User: The target is a bacterial colanic acid biosynthesis acetyltransferase: MRLVWRIVWLLAYRPSPKVFHGWRRLLLRGFGAKIAKDAYTHPSVKIWAPWNLEMGSLSCLGPDVDCYSVDRIVIAPRAVVSQYSFLCTATHDYRVASRPVVTSPIVIRERAWVAADAFIGPGVTIGEGAVVGARSSVYRDVEPWTIVAGNPARILKNYTHTADRESR

The starting design is a 78-residue minibinder: SKKEKLKEFQKKFAKFFKDYLKGDIDPKEFVLALLQLIANVFGVKEEAAKFEAALDNGGDPEDVAELLFDVMMKKLND

Predicted structure:
């Protein structure tokens, strides 16, 4: 099934015009993804396995995001993953000679924003309203309403969840 | 005309995609049907024939599909 998905991605998904949102959602759902009717994926997004992807209302995967869904990836409502970011659910256990694949799910909570060209490692939860700064590498959970940046990512500041969520 | 080609592609694709999801056609039949659909809609019969030959000779289907994607994008932008 993954080889067939890869061919469909190359020949039907990737060539689609940006405005063909319903077409891309149909293809993803056909391969088992749980995609809200108003979720957005850019045609250039790489999705390893759609059957491991869930996207909530008004969520977004931007251009050239690598949605490496060897394990589950959940993009909660209104969460945004900006261009070039890498959601990496898989690694290898270097302690075992055969270096077997090890996977853990990634969860991007409601209203979280992963800025451009960030790395999100296996098993990481990005808390509600959290911001991951551009070019950051995140290996640990990020608390809600927290801005992190750097490699490895560190807390830059907390901000109030009532920081004008309507007017800002 | 571009819009009409894309709509024709999507309509015909949806028909055999549904058959594939039901299990009425196998993965090889599905890939061949997709290849023929692309060749007919986008006028890329020579490129599609190369892809089919590569599949028959044990070539990597993903590599050939990437080349076909490039040709399709050129046709869409003409």
């Amino acid at each position: 099934m993954r080889l067939v998905w890869r061919i469909v991605w190359l020949l039907a998904y990737r060539p689609s015009p940006k405005v063909f949102h319903g077409w891309r959602r149909l293809l993803l759902r056909g391969f088992g993804a749980k995609i809200a009717k108003d979720a957005y994926t850019h045609p250039s997004v790489k999705i390893w396995a759609p059957w491991n992807l869930e996207m909530g209302s008004l969520s977004c995967l931007g251009p050239d995001v690598d949605c490496y869904s060897v394990d589950r990836i959940v993009i909660a409502p209104r969460a945004v993953v900006s261009q070039y970011s890498f959601l990496c659910t898989a690694t290898h256990d270097y302690r075992v000679a055969s270096r077997p694949v090890v996977t853990s799910p990634i969860v991007i909570r409601e209203r979280a924003w992963v800025a451009a060209d960030a790395f999100i490692g296996p098993g990481v939860t990005i808390g509600e309203g959290a911001v991951v700064g551009a070019r950051s590498s995140v290996y640990r959970d990020v608390e809600p309403w927290t801005i992190v940046a750097g490699n490895p990512a560190r807390i830059l500041k907390n901000y109030t969840h009532t920081a004008d969520r309507e007017s800002r | 005309s571009k819009k009409e080609k894309l709509k024709e592609f999507q309509k015909k694709f949806a028909k055999f995609f549904k058959d594939y999801l039901k299990g009425d056609i196998d993965p090889k039949e599905f890939v061949l049907a997709l290849l023929q659909l692309i060749a007919n809609v986008f006028g890329v019969k020579e490129e599609a024939a190369k892809f089919e030959a590569a599949l028959d000779n044990g070539g990597d289907p993903e590599d050939v599909a990437e080349l076909l994607f490039d040709v399709m994008m050129k046709k869409l932008n003409d």

How does it sit?

Model: Binder helices 1, 2 and 4 cover a largely hydrophobic patch. Helix 1 lies across target V4, V8, A12, W23, L27 and F31, while helix 2 meets target I7 and L11. Helix 4 reaches target L10, L11 and P15, and its E62 and E66 form salt bridges with target R6. All structures and outcomes here are computed, not measured.

User: Would you expect A14→L to help the binder engage the target?

Model: Yes, it is predicted to help. Alanine makes no lasting contact, whereas leucine reaches target W23 and L26, probably burying more nonpolar surface. This mutant becomes the incumbent, the design that further replacements build on.

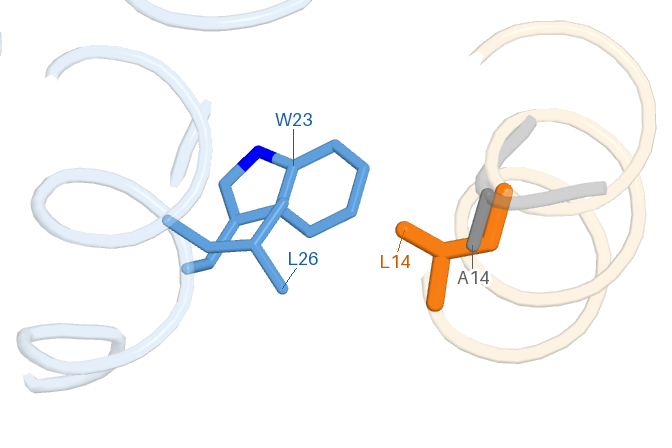
A14→L beside target W23 and L26, with the old side chain gray, the new one orange and target residues blue. Only one of the repeated predictions is pictured each time, with dashes for its possible hydrogen bonds; only those that persist from model to model count as bonds in the text.

User: True or false: the K7→R, M72→Q mutant binds less tightly than the incumbent.

Model: False; predicted binding is roughly equal. Neither residue at binder position 7 holds the target. Q72 stays against target P15 and trades methionine's packing with target L11 for a hydrogen bond to its backbone. Neither replacement is kept.

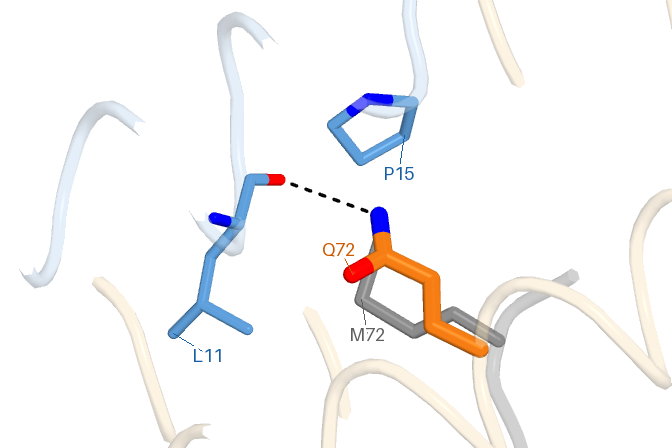
M72→Q beside target L11 and P15.

User: Is the F9→Y, F69→G mutant predicted to be the better binder?

Model: Yes, predicted better, and both replacements are kept. Binder position 9 exchanges contact with target A12 for a hydrogen bond to the target L11 backbone, plausibly through the new hydroxyl. Glycine gives up F69's packing against target R14 and P15 and only grazes the surface, while binder M73 gains R14. Neither replacement can be credited alone.

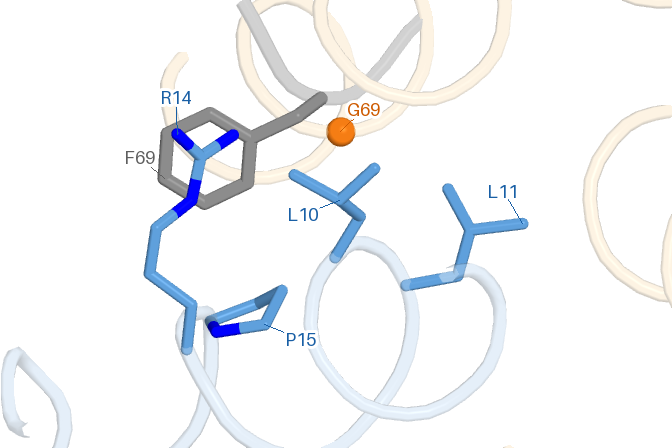
F69→G near target L10, L11, R14 and P15.

User: If the binder carried D63→E and M72→Q, would binding get stronger?

Model: No, it is predicted to weaken, so the incumbent stays. Binder position 63 makes no steady contact either way. Q72 again swaps packing against target L11 for a backbone hydrogen bond, perhaps a poorer trade in this incumbent.

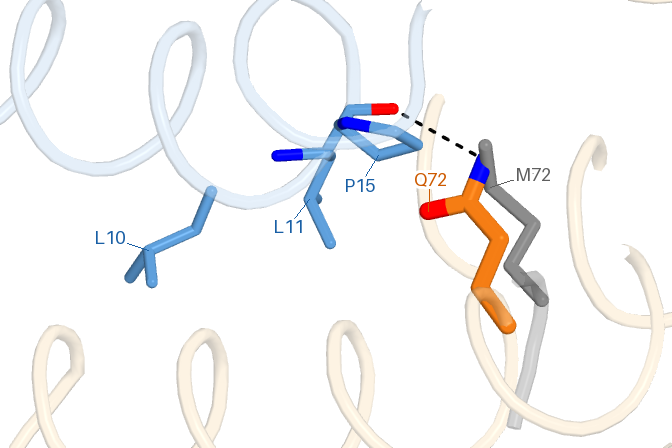
M72→Q near target L10, L11 and P15.

User: Tighter or looser after F13→I, Y20→I, E66→D and M72→A?

Model: Much looser, by prediction, with no reliable pose to inspect. All four shrink side chains that touch the target, including F13, which spans target V8, A12, W23 and L27. Lost packing is a plausible cause.

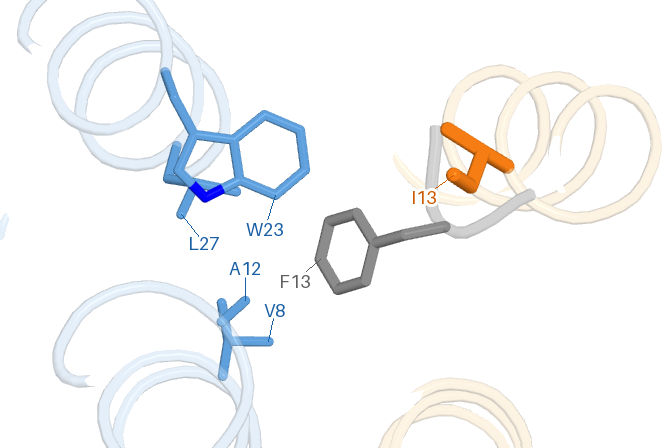
F13→I laid onto the incumbent's pose, near target V8, A12, W23 and L27.

User: Which way does binding move with K7→R alone?

Model: Neither way, in the predictions. Both residues are positively charged and neither makes steady target contact, so the incumbent stands.

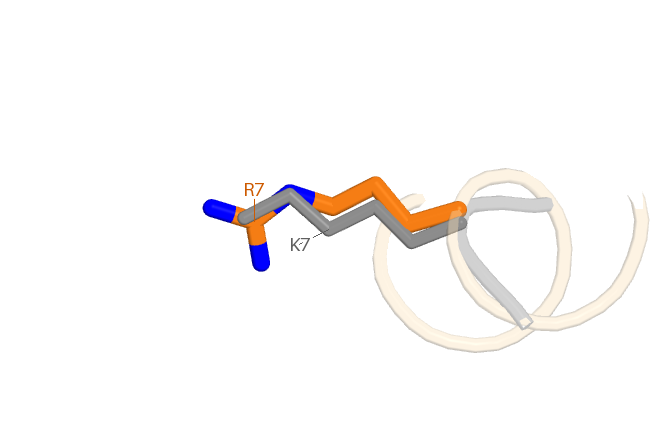
K7→R, with no target residue close enough to draw.

User: Would you expect Y9→L, E66→V, M72→V and M73→Q to help?

Model: No, they should greatly hinder engagement, and no dependable pose is predicted. Leucine lacks the hydroxyl Y9 offers the target L11 backbone, and the other replacements alter side chains covering target L10, L11, R14 and P15. The blame cannot be divided.

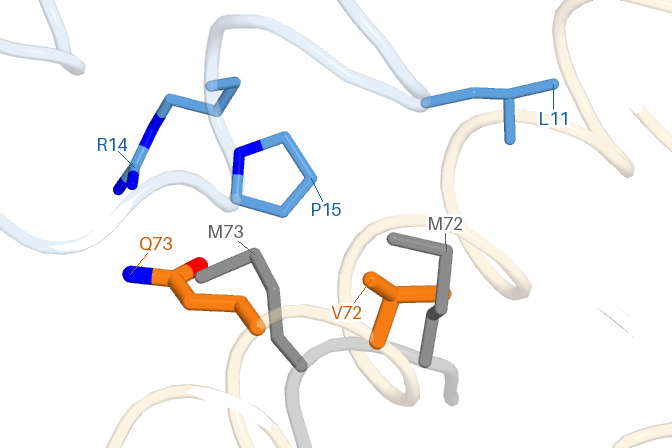
M73→Q and M72→V near target L11, R14 and P15.

User: True or false: K7→R with M72→Q loosens the present incumbent's binding.

Model: True, predicted binding is far weaker. Q72 makes the same trade at target L11, and binder A65 shifts from target L10 to I7. This pair was neutral before F9→Y and F69→G, so its effect appears to depend on the surrounding design.

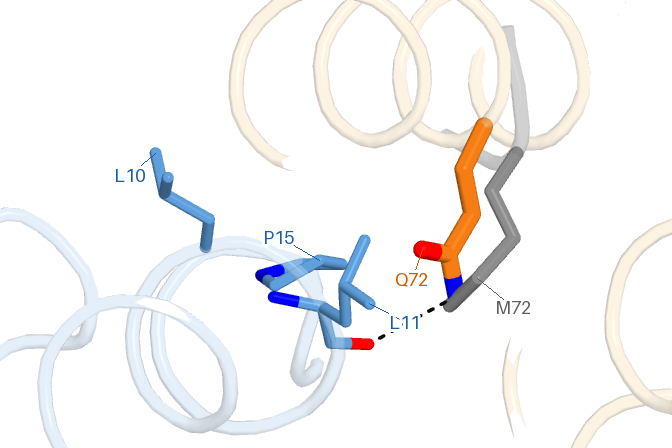
M72→Q with target L10, L11 and P15.

User: Is the L34→A, I38→F mutant predicted to be better?

Model: No, predicted far worse, with no trustworthy placement. Both original side chains rest against target L11. Alanine may leave a hollow there, and the rigid phenylalanine ring may crowd the fit.

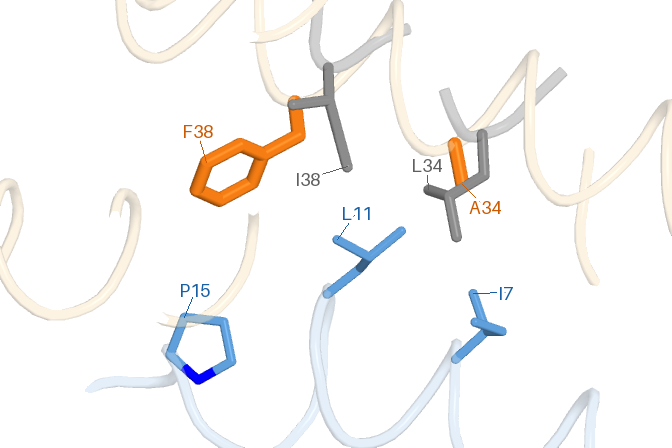
L34→A and I38→F near target I7, L11 and P15.

User: Would F51→Y and M72→A strengthen binding?

Model: No, predicted binding weakens. Binder position 51 loses target I7, and A72 keeps target P15 but loses L11. New contacts, including a hydrogen bond from binder N77 to the target P15 backbone, apparently fail to offset these losses and others along helix 1.

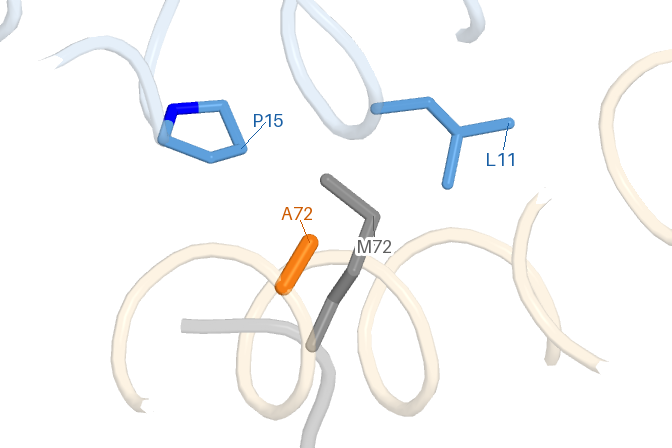
M72→A beside target L11 and P15.

User: Tighter or looser after F17→R and A65→L?

Model: Far looser, according to predictions that settle on no clear pose. Arginine would put a charge where F17 meets target L26, L27, G30 and F31, and leucine may be too bulky against target L10. Either could be responsible.

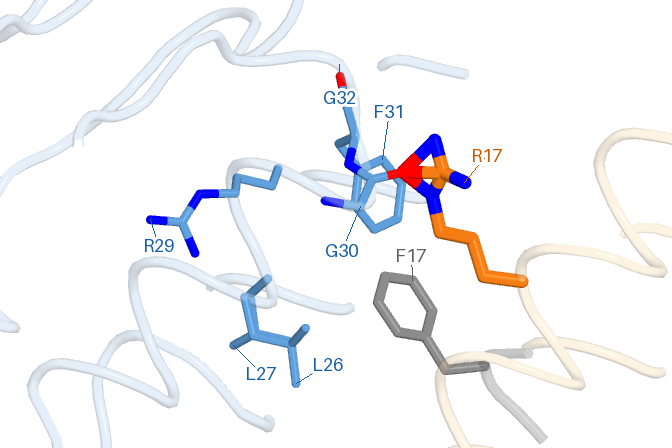
F17→R near target L26, L27, G30 and F31.

User: In which direction do L6→A and L21→F move binding?

Model: Sharply downward, as modelled. Binder F21 adds target M1 and F31 to its G30 contact, but binder A6 loses target P17 and F20. Binder Y9's hydrogen bond and Q10's contacts with target F20 and W23 also vanish, suggesting that helix 1 gains at one end while slipping at the other.

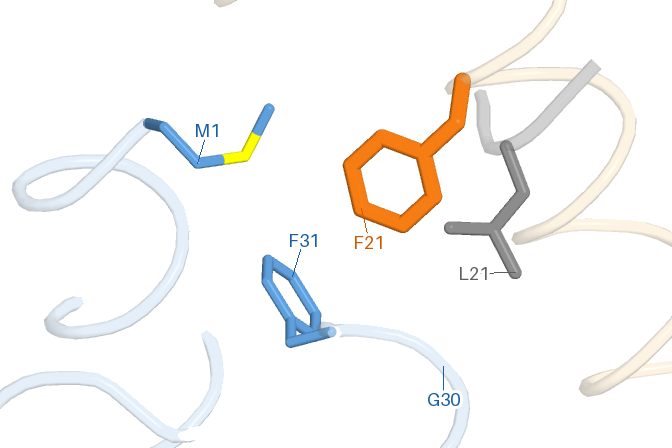
L21→F beside target M1, G30 and F31.

User: Would you expect M72→Q alone to help?

Model: No, it is predicted to hinder engagement greatly. Glutamine again hydrogen-bonds to the target L11 backbone instead of packing against that residue, and helix 1 loses contacts with target L26 and F31. The replacement is costly by itself here, perhaps because methionine's nonpolar cover matters more with binder F69 gone.

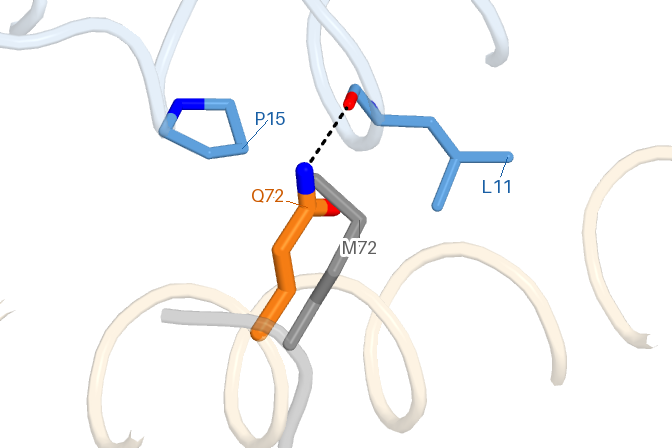
M72→Q next to target L11 and P15.

User: True or false: the F13→W, E66→K mutant binds less tightly.

Model: True, far less tightly by prediction, and its pose is uncertain. Tryptophan may overfill F13's place between target V8, A12, W23 and L27. Lysine reverses the charge of a residue lying against target L10, near the positive R6.

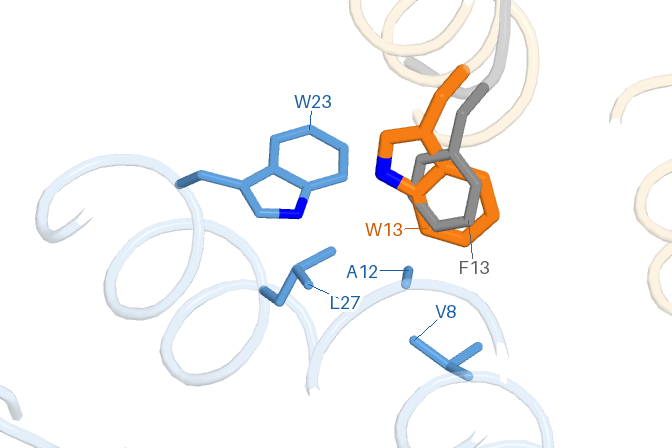
F13→W near target V8, A12, W23 and L27.

User: Is the Q10→N, Y20→F, L21→F, D70→N mutant predicted to be better?

Model: No, predicted far worse, with no convincing pose. D70→N removes the charge behind a salt bridge to target R14. The others alter side chains facing target F20, W23, V4, G30 and F31, so no single cause emerges.

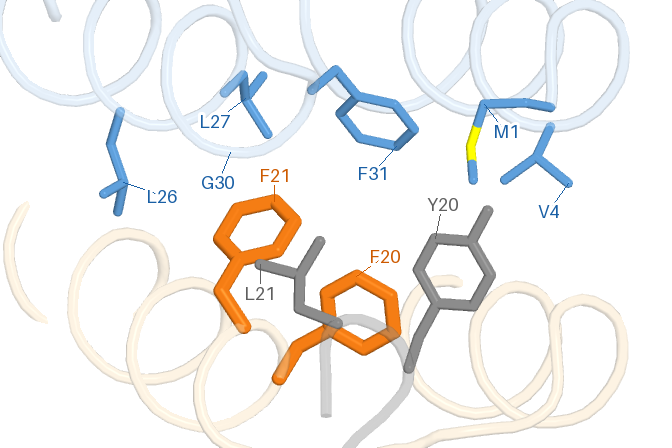
L21→F and Y20→F near target M1, V4, G30 and F31.

User: If the binder carried Q10→N, F17→L, V31→I and D56→K, would binding strengthen?

Model: Yes, predicted binding strengthens, and all four enter the incumbent. Binder L17 leaves target L26, L27 and G30, keeps F31 and gains V8, while binder F13 moves from target L27 to L11. N10 keeps target W23 but loses F20, I31 still meets target I7, and position 56 stays out of contact. Helix 1 may seat better, but the contacts do not settle why.

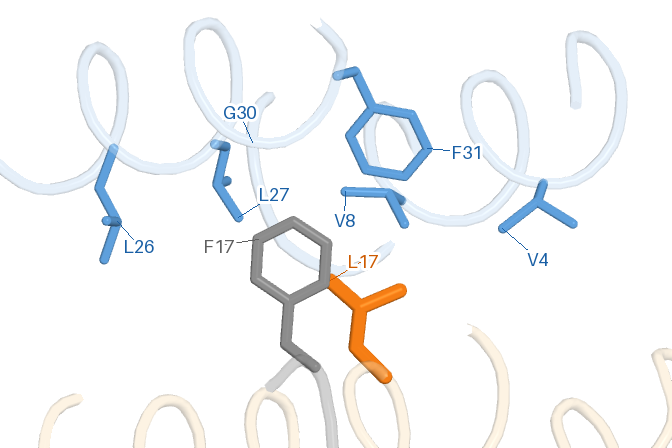
F17→L among target V8, L26, L27, G30 and F31.

User: Tighter or looser after K3→L and L17→W?

Model: Looser, by prediction, so neither is kept. Binder position 3 touches target F20 either way. W17 regains target L26, L27 and G30 but loses V8, and binder F13 loses target L11. The large ring may undo the new seating.

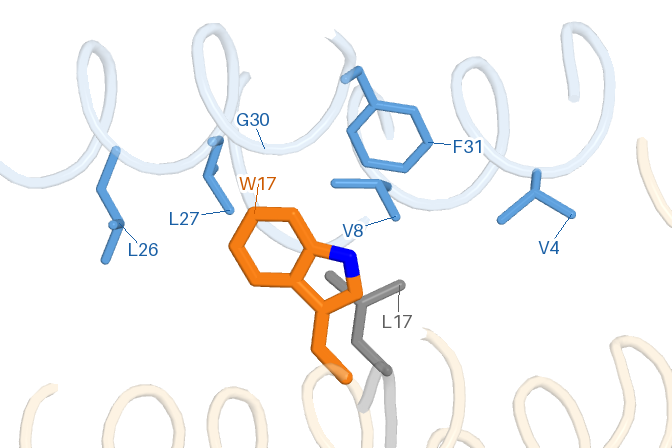
L17→W among target V8, L26, L27, G30 and F31.

User: Which way does binding move with K3→L and P27→M?

Model: Strongly upward in the predictions, and both are kept. Proline makes no steady contact, whereas methionine reaches target L3 and I7, although binder A65 loses I7. Binder L3 again meets target F20. The added hydrophobic cover makes M27 the likelier contributor, but neither replacement is tested alone.

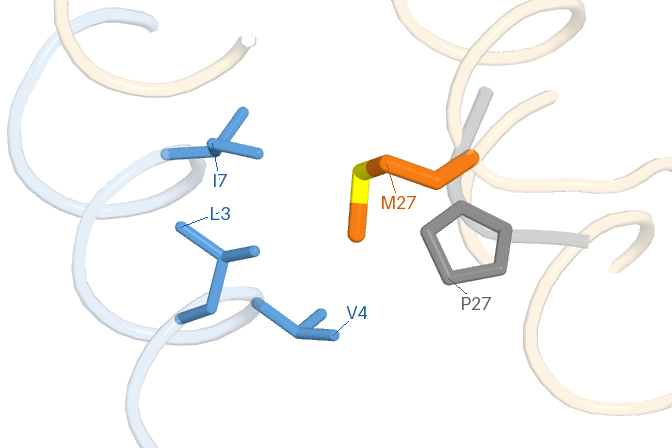
P27→M beside target L3, V4 and I7.

User: Which design is best overall, and what does this target want?

Model: That last mutant, with a confidently modelled interface and far better predicted binding than the start. It carries K3→L, F9→Y, Q10→N, A14→L, F17→L, P27→M, V31→I, D56→K and F69→G: SKLEKLKEYNKKFLKFLKDYLKGDIDMKEFILALLQLIANVFGVKEEAAKFEAALKNGGDPEDVAELLGDVMMKKLND

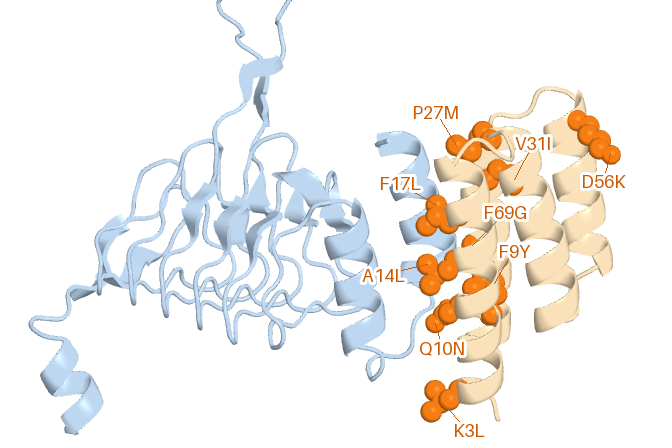
The final complex, with the target pale blue, the binder pale orange and side chains that differ from the start as orange spheres.

The predictions favor well-fitted hydrophobic cover. Target L11 is central, surrounded by binder F13, L34, I38, L68 and M72, with Y9 hydrogen-bonding to its backbone. Leucines suit binder positions 3 and 6 by target F20, position 14 by target W23, and position 17 by target V8 and F31. Binder M27 and I31 cover target I7, and Y20 meets target V4. At the edge, acidic E62 and E66 complement target R6.

The predictions disfavor glutamine at binder position 72 in the improved design. Though the evidence comes from combined replacements, they also argue against shrinking binder L6, L34 or M72, placing tryptophan at 13 or 17, or putting positive charge at 17 or 66.